# Designing a minibinder against a bacterial DUF3313 domain-containing protein

The binder covered a patchwork of loops, short strand segments and helices on a bacterial DUF3313 domain-containing protein, where aromatic and aliphatic side chains lay among polar and charged ones.

Target sequence: MRRAALLLALLTASSVSAQPRPGQTALLPYVTLQAPGYAVRAEVRPALVYPESGPNAGPYWYLSPAQVRVILDPPGPRWASAYPADMPPFFVTVTPVQNWLTLARGEGTKKLIAEQVDRLRSLGKATVDLRVMRDRWPGLPYLPLINAAQAVTGAARQMKTTHLQGVRYLAIYAQETSVEYPRRAVFYTFQGLTHDGQHVVSVRLPHAPASFPVEVSRRPLAPRAWLRYRDQARARLDAEHAKLAALDQLVQSIRIR

Starting 63-residue binder: MIFKFNGFLSLEEMEEDLRELLKSLLDDEEAEREYEKFKKRLEEYDVEPIYFAIKQQILSQFV

The predicted pose of the binder on its target:
Amino acid sequence: MRRAALLLALLTASSVSAQPRPGQTALLPYVTLQAPGYAVRAEVRPALVYPESGPNAGPYWYLSPAQVRVILDPPGPRWASAYPADMPPFFVTVTPVQNWLTLARGEGTKKLIAEQVDRLRSLGKATVDLRVMRDRWPGLPYLPLINAAQAVTGAARQMKTTHLQGVRYLAIYAQETSVEYPRRAVFYTFQGLTHDGQHVVSVRLPHAPASFPVEVSRRPLAPRAWLRYRDQARARLDAEHAKLAALDQLVQSIRIR
Amino acid sequence: MIFKFNGFLSLEEMEEDLRELLKSLLDDEEAEREYEKFKKRLEEYDVEPIYFAIKQQILSQFV
Repeated sequence: MRRAALLLALLTASSVSAQPRPGQTALLPYVTLQAPGYAVRAEVRPALVYPESGPNAGPYWYLSPAQVRVILDPPGPRWASAYPADMPPFFVTVTPVQNWLTLARGEGTKKLIAEQVDRLRSLGKATVDLRVMRDRWPGLPYLPLINAAQAVTGAARQMKTTHLQGVRYLAIYAQETSVEYPRRAVFYTFQGLTHDGQHVVSVRLPHAPASFPVEVSRRPLAPRAWLRYRDQARARLDAEHAKLAALDQLVQSIRIR
Repeated sequence: MIFKFNGFLSLEEMEEDLRELLKSLLDDEEAEREYEKFKKRLEEYDVEPIYFAIKQQILSQFV
């Protein structure tokens, strides 16, 4: 008998609670949220780490520490991801900052993760010019790391909720920065910290703007044409500001105790 | 959006690709000067996310 006995998620519930199992990683937080229309399940995950090299090396950009993860399955037809199948679907994760900072084996990965955390901290301290942050290394913060460029972002807004402070934005990540992107490449993310700075909250939710086509040509654009396309894609994402209220409400509903 | 999951690119493969990209955009002297700056940054981190970010920065800066 398999026992996920301390974690119970209702398949059709509009709300869910997640609690670490007794005797697992101490002090993982208790998380609740409201996600109307989603099928929801919650889990406590051990750290996921792959070798950096050799035949068993994996997508180390999917390194994830011990954390609480809430999986969100949106209503309607199955979401067709533009990302690798092993990339997590839609989720909320709540992770002790120290679990991120101590996860990585290599100094470069540690540095990159620390830079994400530093960006999250700065978003809690002041109003930030998000266009400047987008255009300066390392871009808008995102955890877990993605093995791709942050090719297009838009609709970025600093948020402060009862429990969280951070930034929400629409994003396209890509390894190829010479093509147009389909609707399914877009996602909503929130990246932030709890107000005490002790936990990272990462959110990825579906959002498929109608201004992007369902299908795209794979023909590469010349570099200048691609930069013009990127400006257009950014503007299409920016136009979505008024359509994100339900997703923002999900983020605002996150409680961490 | 295209992810090619092939595991980890070697540092040499990432460096050679950056060099070839810069040579396609800049004259030889300028390409080598810029390559040394980006190579140093790539080696500081030595992870593929940095490599992809550098490629986008090169496009934004030199195109």

All structures and outcomes here were computed, and none was confirmed by experiment. Each round mutated the baseline, the best design up to that point. Mutations always refer to the binder, and their contact partners belong to the target.

## Round 1: K4E + I50L

Loop residue K4 hydrogen-bonded through its backbone to target Q175, while I50 in helix 3 lay against L112 and W137. The pair was predicted to weaken binding. E4 traded that bond for a salt bridge to R218, and L50 kept only W137. Leucine's different branching may have fitted less well.

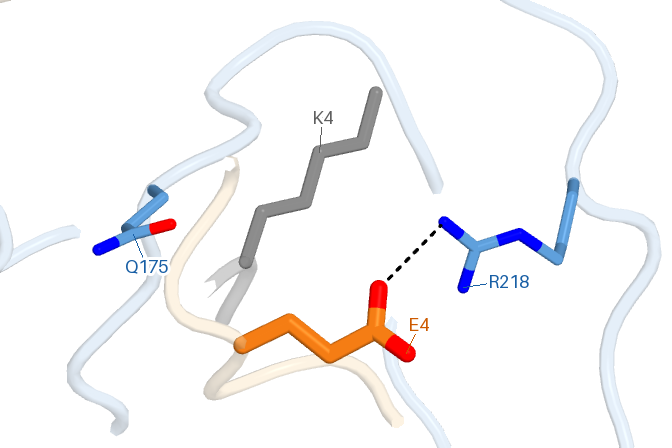
K4E near target Q175 and R218, with the old side chain gray, the new one orange and target residues blue. Throughout, dashed lines are the polar contacts of just the one model drawn; the discussion ignores those that don't recur across predictions.

## Round 2: F8K + F52Y

F8, in a loop, touched target Y60, and F52 in helix 3 covered N147, A148, A149 and Q175. This variant was expected to be a stronger binder and became the baseline. Both replacements kept those partners, and binder F5 gained P84. Tyrosine's hydroxyl may have suited the polar neighbors, though either mutation could have been responsible.

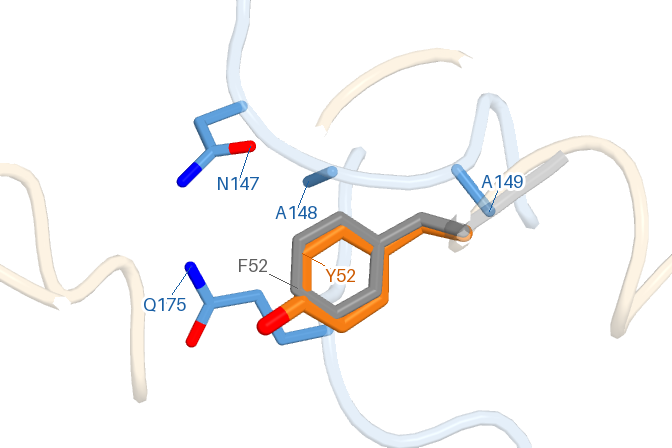
F52Y beside target N147, A148, A149 and Q175.

## Round 3: F5L + I50P

The loop's F5 rested on target W61, Y83 and P84, and I50 on L112 and W137. Predicted binding weakened sharply, and the model could not place the binder reliably. Losing an aromatic ring or straining helix 3 with proline could each explain it.

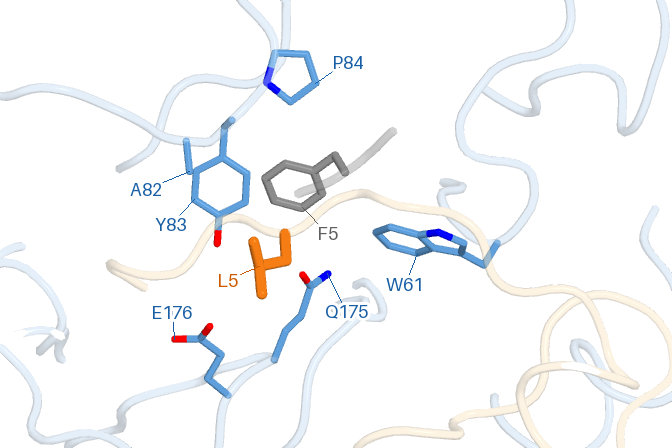
F5L laid onto the earlier design's pose, near target W61, Y83 and P84.

## Round 4: E48Y + Y52N

Both E48, which made a hydrogen bond, and Y52 met target N147 from helix 3. A much weaker binder was expected, with no dependable bound arrangement. Asparagine probably could not replace the broad ring at 52, and tyrosine may have crowded 48.

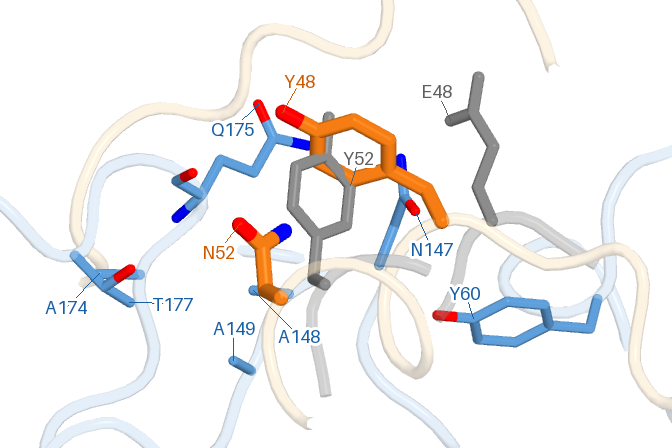
Y52N and E48Y near target Y60, N147, A148, A149 and Q175.

## Round 5: Y52D + Q56M

Y52 spanned target N147 to A149 and Q175. One turn along, Q56 touched A149 and A151 and hydrogen-bonded to the Q150 backbone. The mutations were predicted to weaken binding greatly. D52 retained only the alanines, while M56 reached T177 and W226 but lacked the hydrogen bond. A small charged group seemed a poor substitute for the ring.

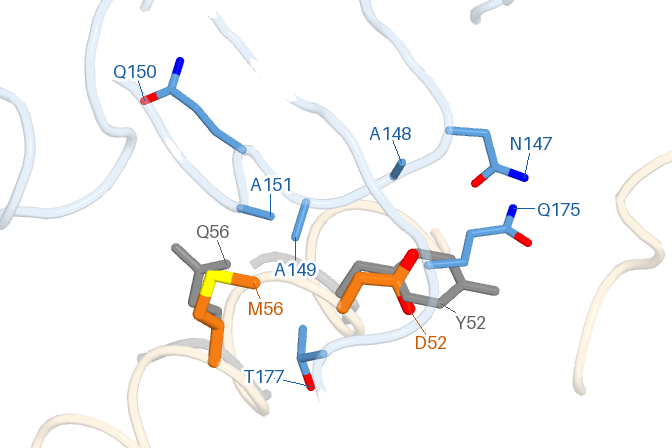
Q56M and Y52D around target A148, A149, Q150, A151 and T177.

## Round 6: E44M + V63L

E44 in helix 2 formed a salt bridge with target K111, and terminal V63 lay on P223, R224 and L227. The result was expected to be a far weaker binder. L63 kept its partners and added a backbone hydrogen bond to R224, so suspicion fell on M44, which touched K111 without complementing its charge.

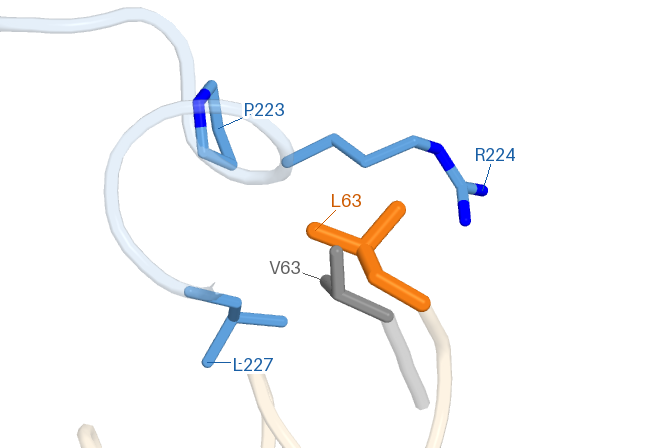
V63L against target P223, R224 and L227.

## Round 7: Y45Q + E48S

From helix 2, Y45 contacted target G108, K111, L112 and W137 and hydrogen-bonded to E115, while E48 bonded to N147. A large weakening of binding was predicted. S48 still bonded to N147, but Q45 touched only K111, and binder E44 lost its salt bridge. The tyrosine had probably anchored this patch.

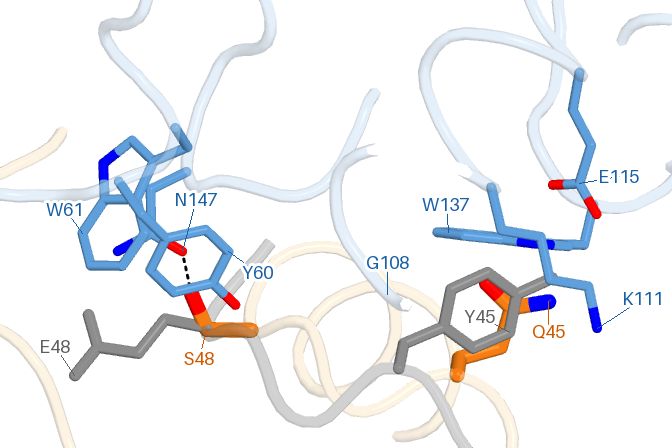
Y45Q and E48S near target K111, E115, W137 and N147.

## Round 8: I50Y + Y52K

I50 sat against target L112 and W137, and Y52 across N147 to A149 and Q175. The variant was expected to be a much weaker binder, and its placement was uncertain. Tyrosine may have overfilled position 50, while flexible lysine offered no flat face at 52.

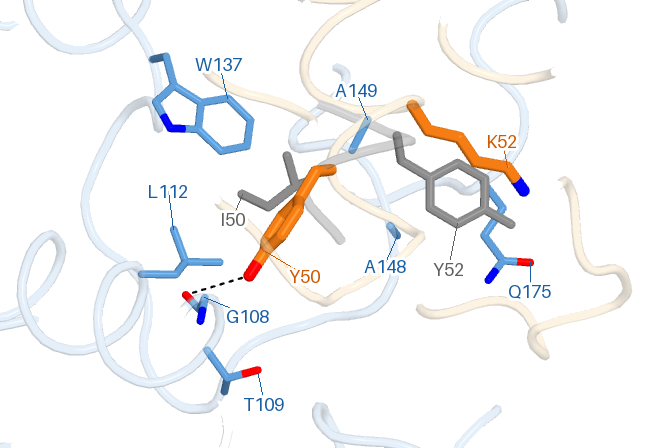
Y52K and I50Y near target L112, W137, A148, A149 and Q175.

## Round 9: F5I + P49Y

F5 contacted target W61, Y83 and P84, and P49, early in helix 3, met W61, I146 and N147. Together the mutations were predicted to weaken binding. I5 had no consistent partner, Y49 shifted to L112 and L145, and binder E48 lost its N147 hydrogen bond. Both original rings may have matched the surface around W61 better.

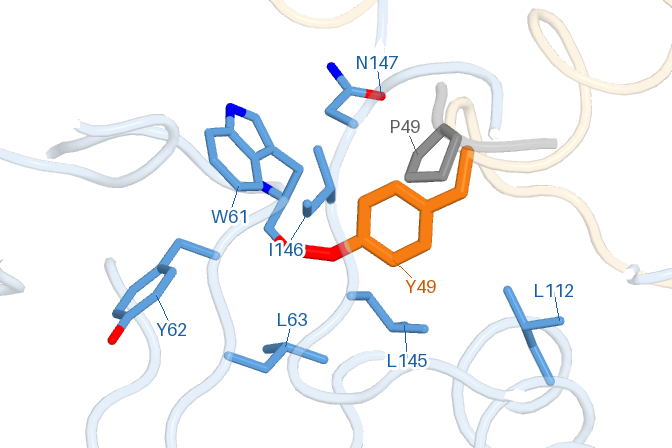
P49Y among target W61, L112, L145, I146 and N147.

## Round 10: L9V + R41K + Y45M + S60Y

Loop residue L9 grazed target Y60. In helix 2, R41 touched W137 and Y45 spanned the E115 patch, while S60 in helix 3 hydrogen-bonded to R230. Binding was predicted to weaken substantially. Y60 of the binder added L227 and R234, but V9 and K41 held no lasting contacts, M45 kept only G108, and the K111 salt bridge vanished. Losing Y45 was again a likely cause.

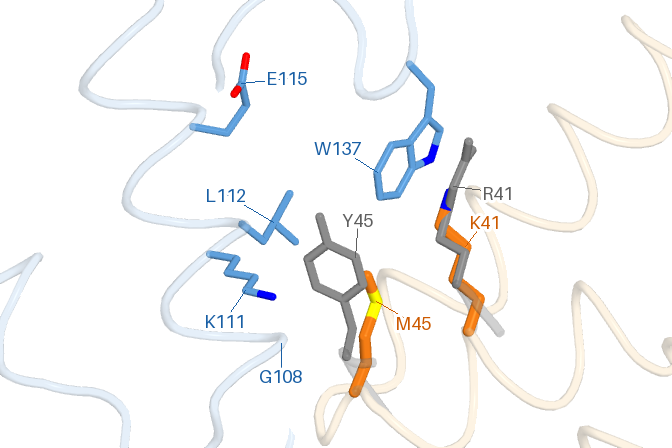
Y45M and R41K near target G108, K111, E115 and W137.

## Round 11: N6M + E44Y

N6, in a loop, brushed target P59, and E44 paired with K111. This design was expected to be a far weaker binder. M6 only skimmed Q175, and Y44 touched K111 without a salt bridge, again suggesting that the charge mattered.

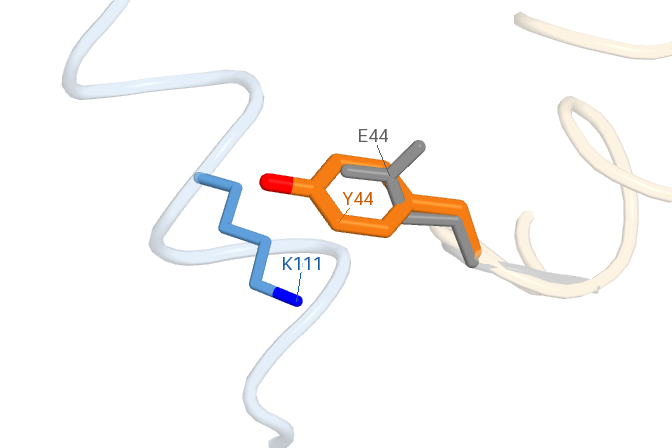
E44Y beside target K111.

## Round 12: I50M + V63Y

I50 contacted target L112 and W137, and V63 met P223, R224 and L227. Weaker binding was predicted. M50 retained only W137 and Y63 only P223, so longer side chains apparently fitted these sites less well.

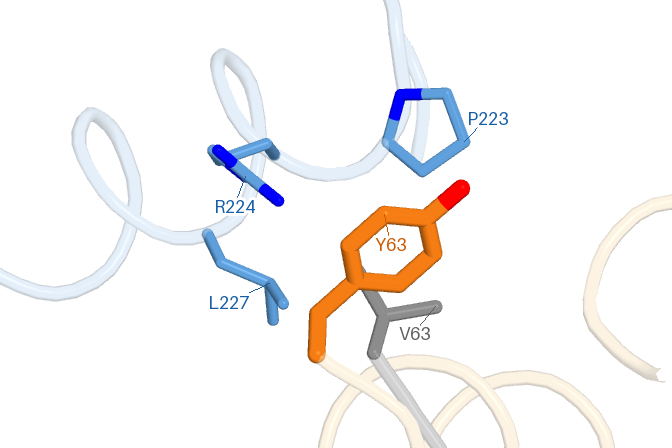
V63Y near target P223, R224 and L227.

## Round 13: M1E + L9S + E44Q + E48L

M1 lightly touched target Y173, R184, A185 and R218, and L9 grazed Y60. E44 paired with K111, and E48 bonded to N147. The combination was predicted to weaken binding severely. E1, S9 and L48 made little or no contact. Q44 preserved glutamate's shape but lost the salt bridge, one plausible cause among several.

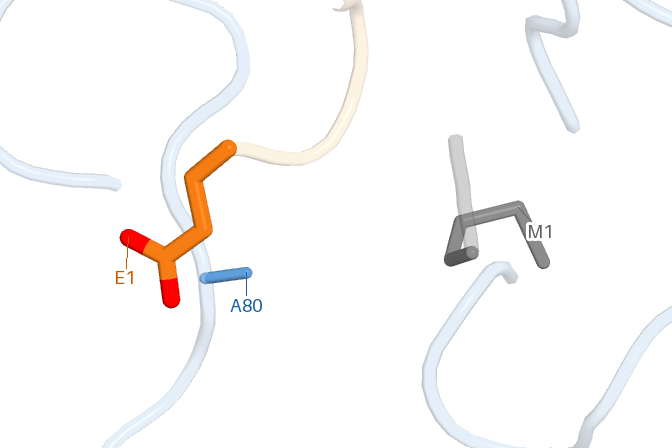
M1E near target A80, with the old binder laid onto the new pose.

## Round 14: V47L + Q56I

V47, in the loop before helix 3, only brushed target T109 and L112. Q56 touched A149 and A151 and bonded to the Q150 backbone. The pair was predicted to strengthen binding and was carried forward. L47 reached Y60 and L112, while I56 kept both alanines and added T177. Better nonpolar packing probably outweighed the lost hydrogen bond.

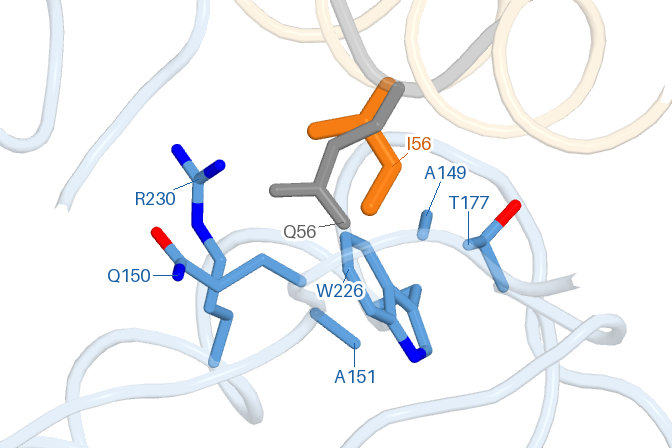
Q56I near target A149, Q150, A151 and T177.

## Round 15: F3V + E48Q + I50V + V63A

Loop residue F3 lay on target I146 and A148, and E48 bonded to N147 and, through its backbone, Y60. I50 met L112 and W137, and V63 met P223, R224 and L227. A stronger binder was expected, so all four mutations joined the baseline. Q48 leaned on Y60 and kept the backbone bond, V3 made only glancing contacts, V50 kept W137, and A63 kept P223. Elsewhere, binder M1 gained A82, K8 gained Y60 and L25 gained P223. Smaller side chains may have let the binder settle, but the contacts gave no clear explanation.

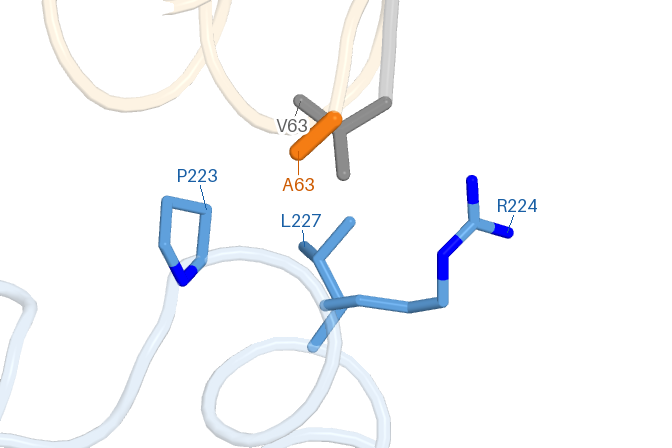
V63A beside target P223, R224 and L227.

## Round 16: N6R + D46P

Of these loop residues, N6 had no regular partner and D46 skimmed target Y60. The variant was expected to be a weaker binder. R6 reached Q175 and the P46 backbone bonded to Y60, but binder Y45 lost a hydrogen bond to W137. Proline may have constrained its neighbor.

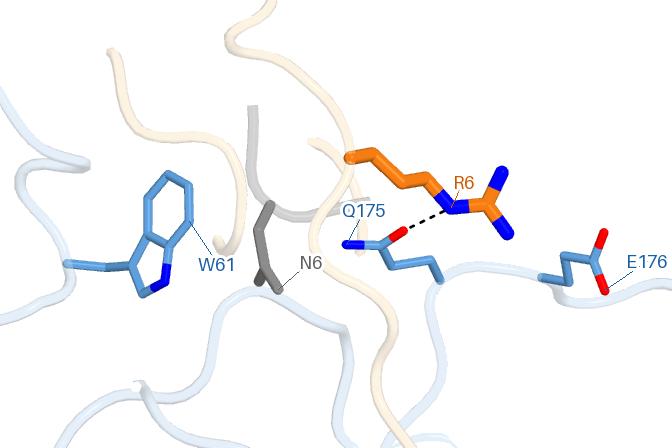
N6R near target W61, Q175 and E176.

## Round 17: L25A + R41F + E44R + Q48N

L25 in helix 1 touched target P223, R41 grazed W137, E44 paired with K111, and Q48 lay on Y60. Predicted binding weakened drastically. F41 rested on W137 and N48 added a hydrogen bond to Y60, but binder A25 and A63 both lost P223. R44 put a positive charge beside K111, making repulsion a likely contributor.

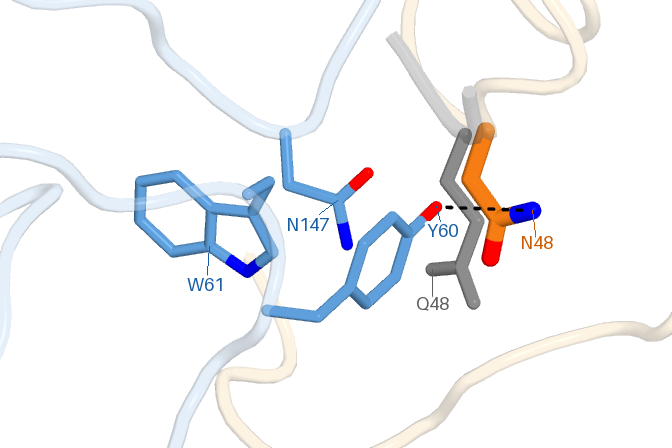
Q48N near target Y60, W61 and N147.

## Round 18: K4G + S60E

The K4 backbone hydrogen-bonded to target Q175, and S60 bonded to R230. Predicted binding was essentially unchanged, and the baseline stayed. E60 formed a salt bridge with R230, while G4 only brushed Q175. The effects may have canceled, or both may have been small.

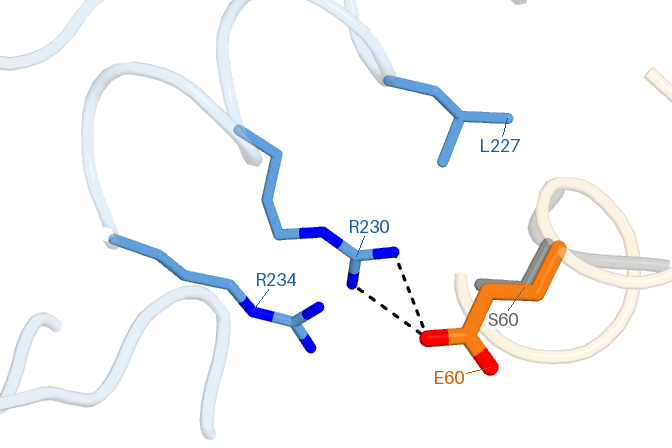
S60E near target L227, R230 and R234.

## The resulting design

The best design came from round 15 and carried F3V + F8K + V47L + E48Q + I50V + F52Y + Q56I + V63A. It was expected to be a far stronger binder than the start, and its interface was predicted with confidence. In that model, binder K8 formed a salt bridge with target E52, and binder Y52 hydrogen-bonded to Q175.

Final sequence: MIVKFNGKLSLEEMEEDLRELLKSLLDDEEAEREYEKFKKRLEEYDLQPVYYAIKIQILSQFA

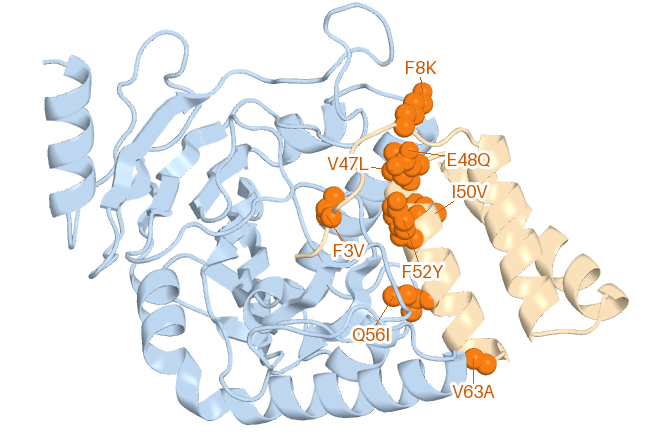
The final complex, with the target pale blue, the binder pale orange and side chains that differ from the start as orange spheres.

## What the predictions favor

Every round changed several residues, so these preferences are inferences. The predictions favored an acid at binder position 44 facing target K111, tyrosine at 45 reaching E115 and W137, and an aromatic ring at 52 over N147 to A149 and Q175. Every variant that replaced E44 or Y45, or removed the ring at 52, was expected to be a far weaker binder.

Around those anchors, they favored leucine at 47 and glutamine at 48 against target Y60, valine or isoleucine at 50 against W137, isoleucine at 56 over A149 and A151, and a small residue at 63 beside P223. Binder F5 and P49 appeared worth keeping. The predictions argued against a positive charge facing K111, proline or long side chains at 50, and added bulk at 63.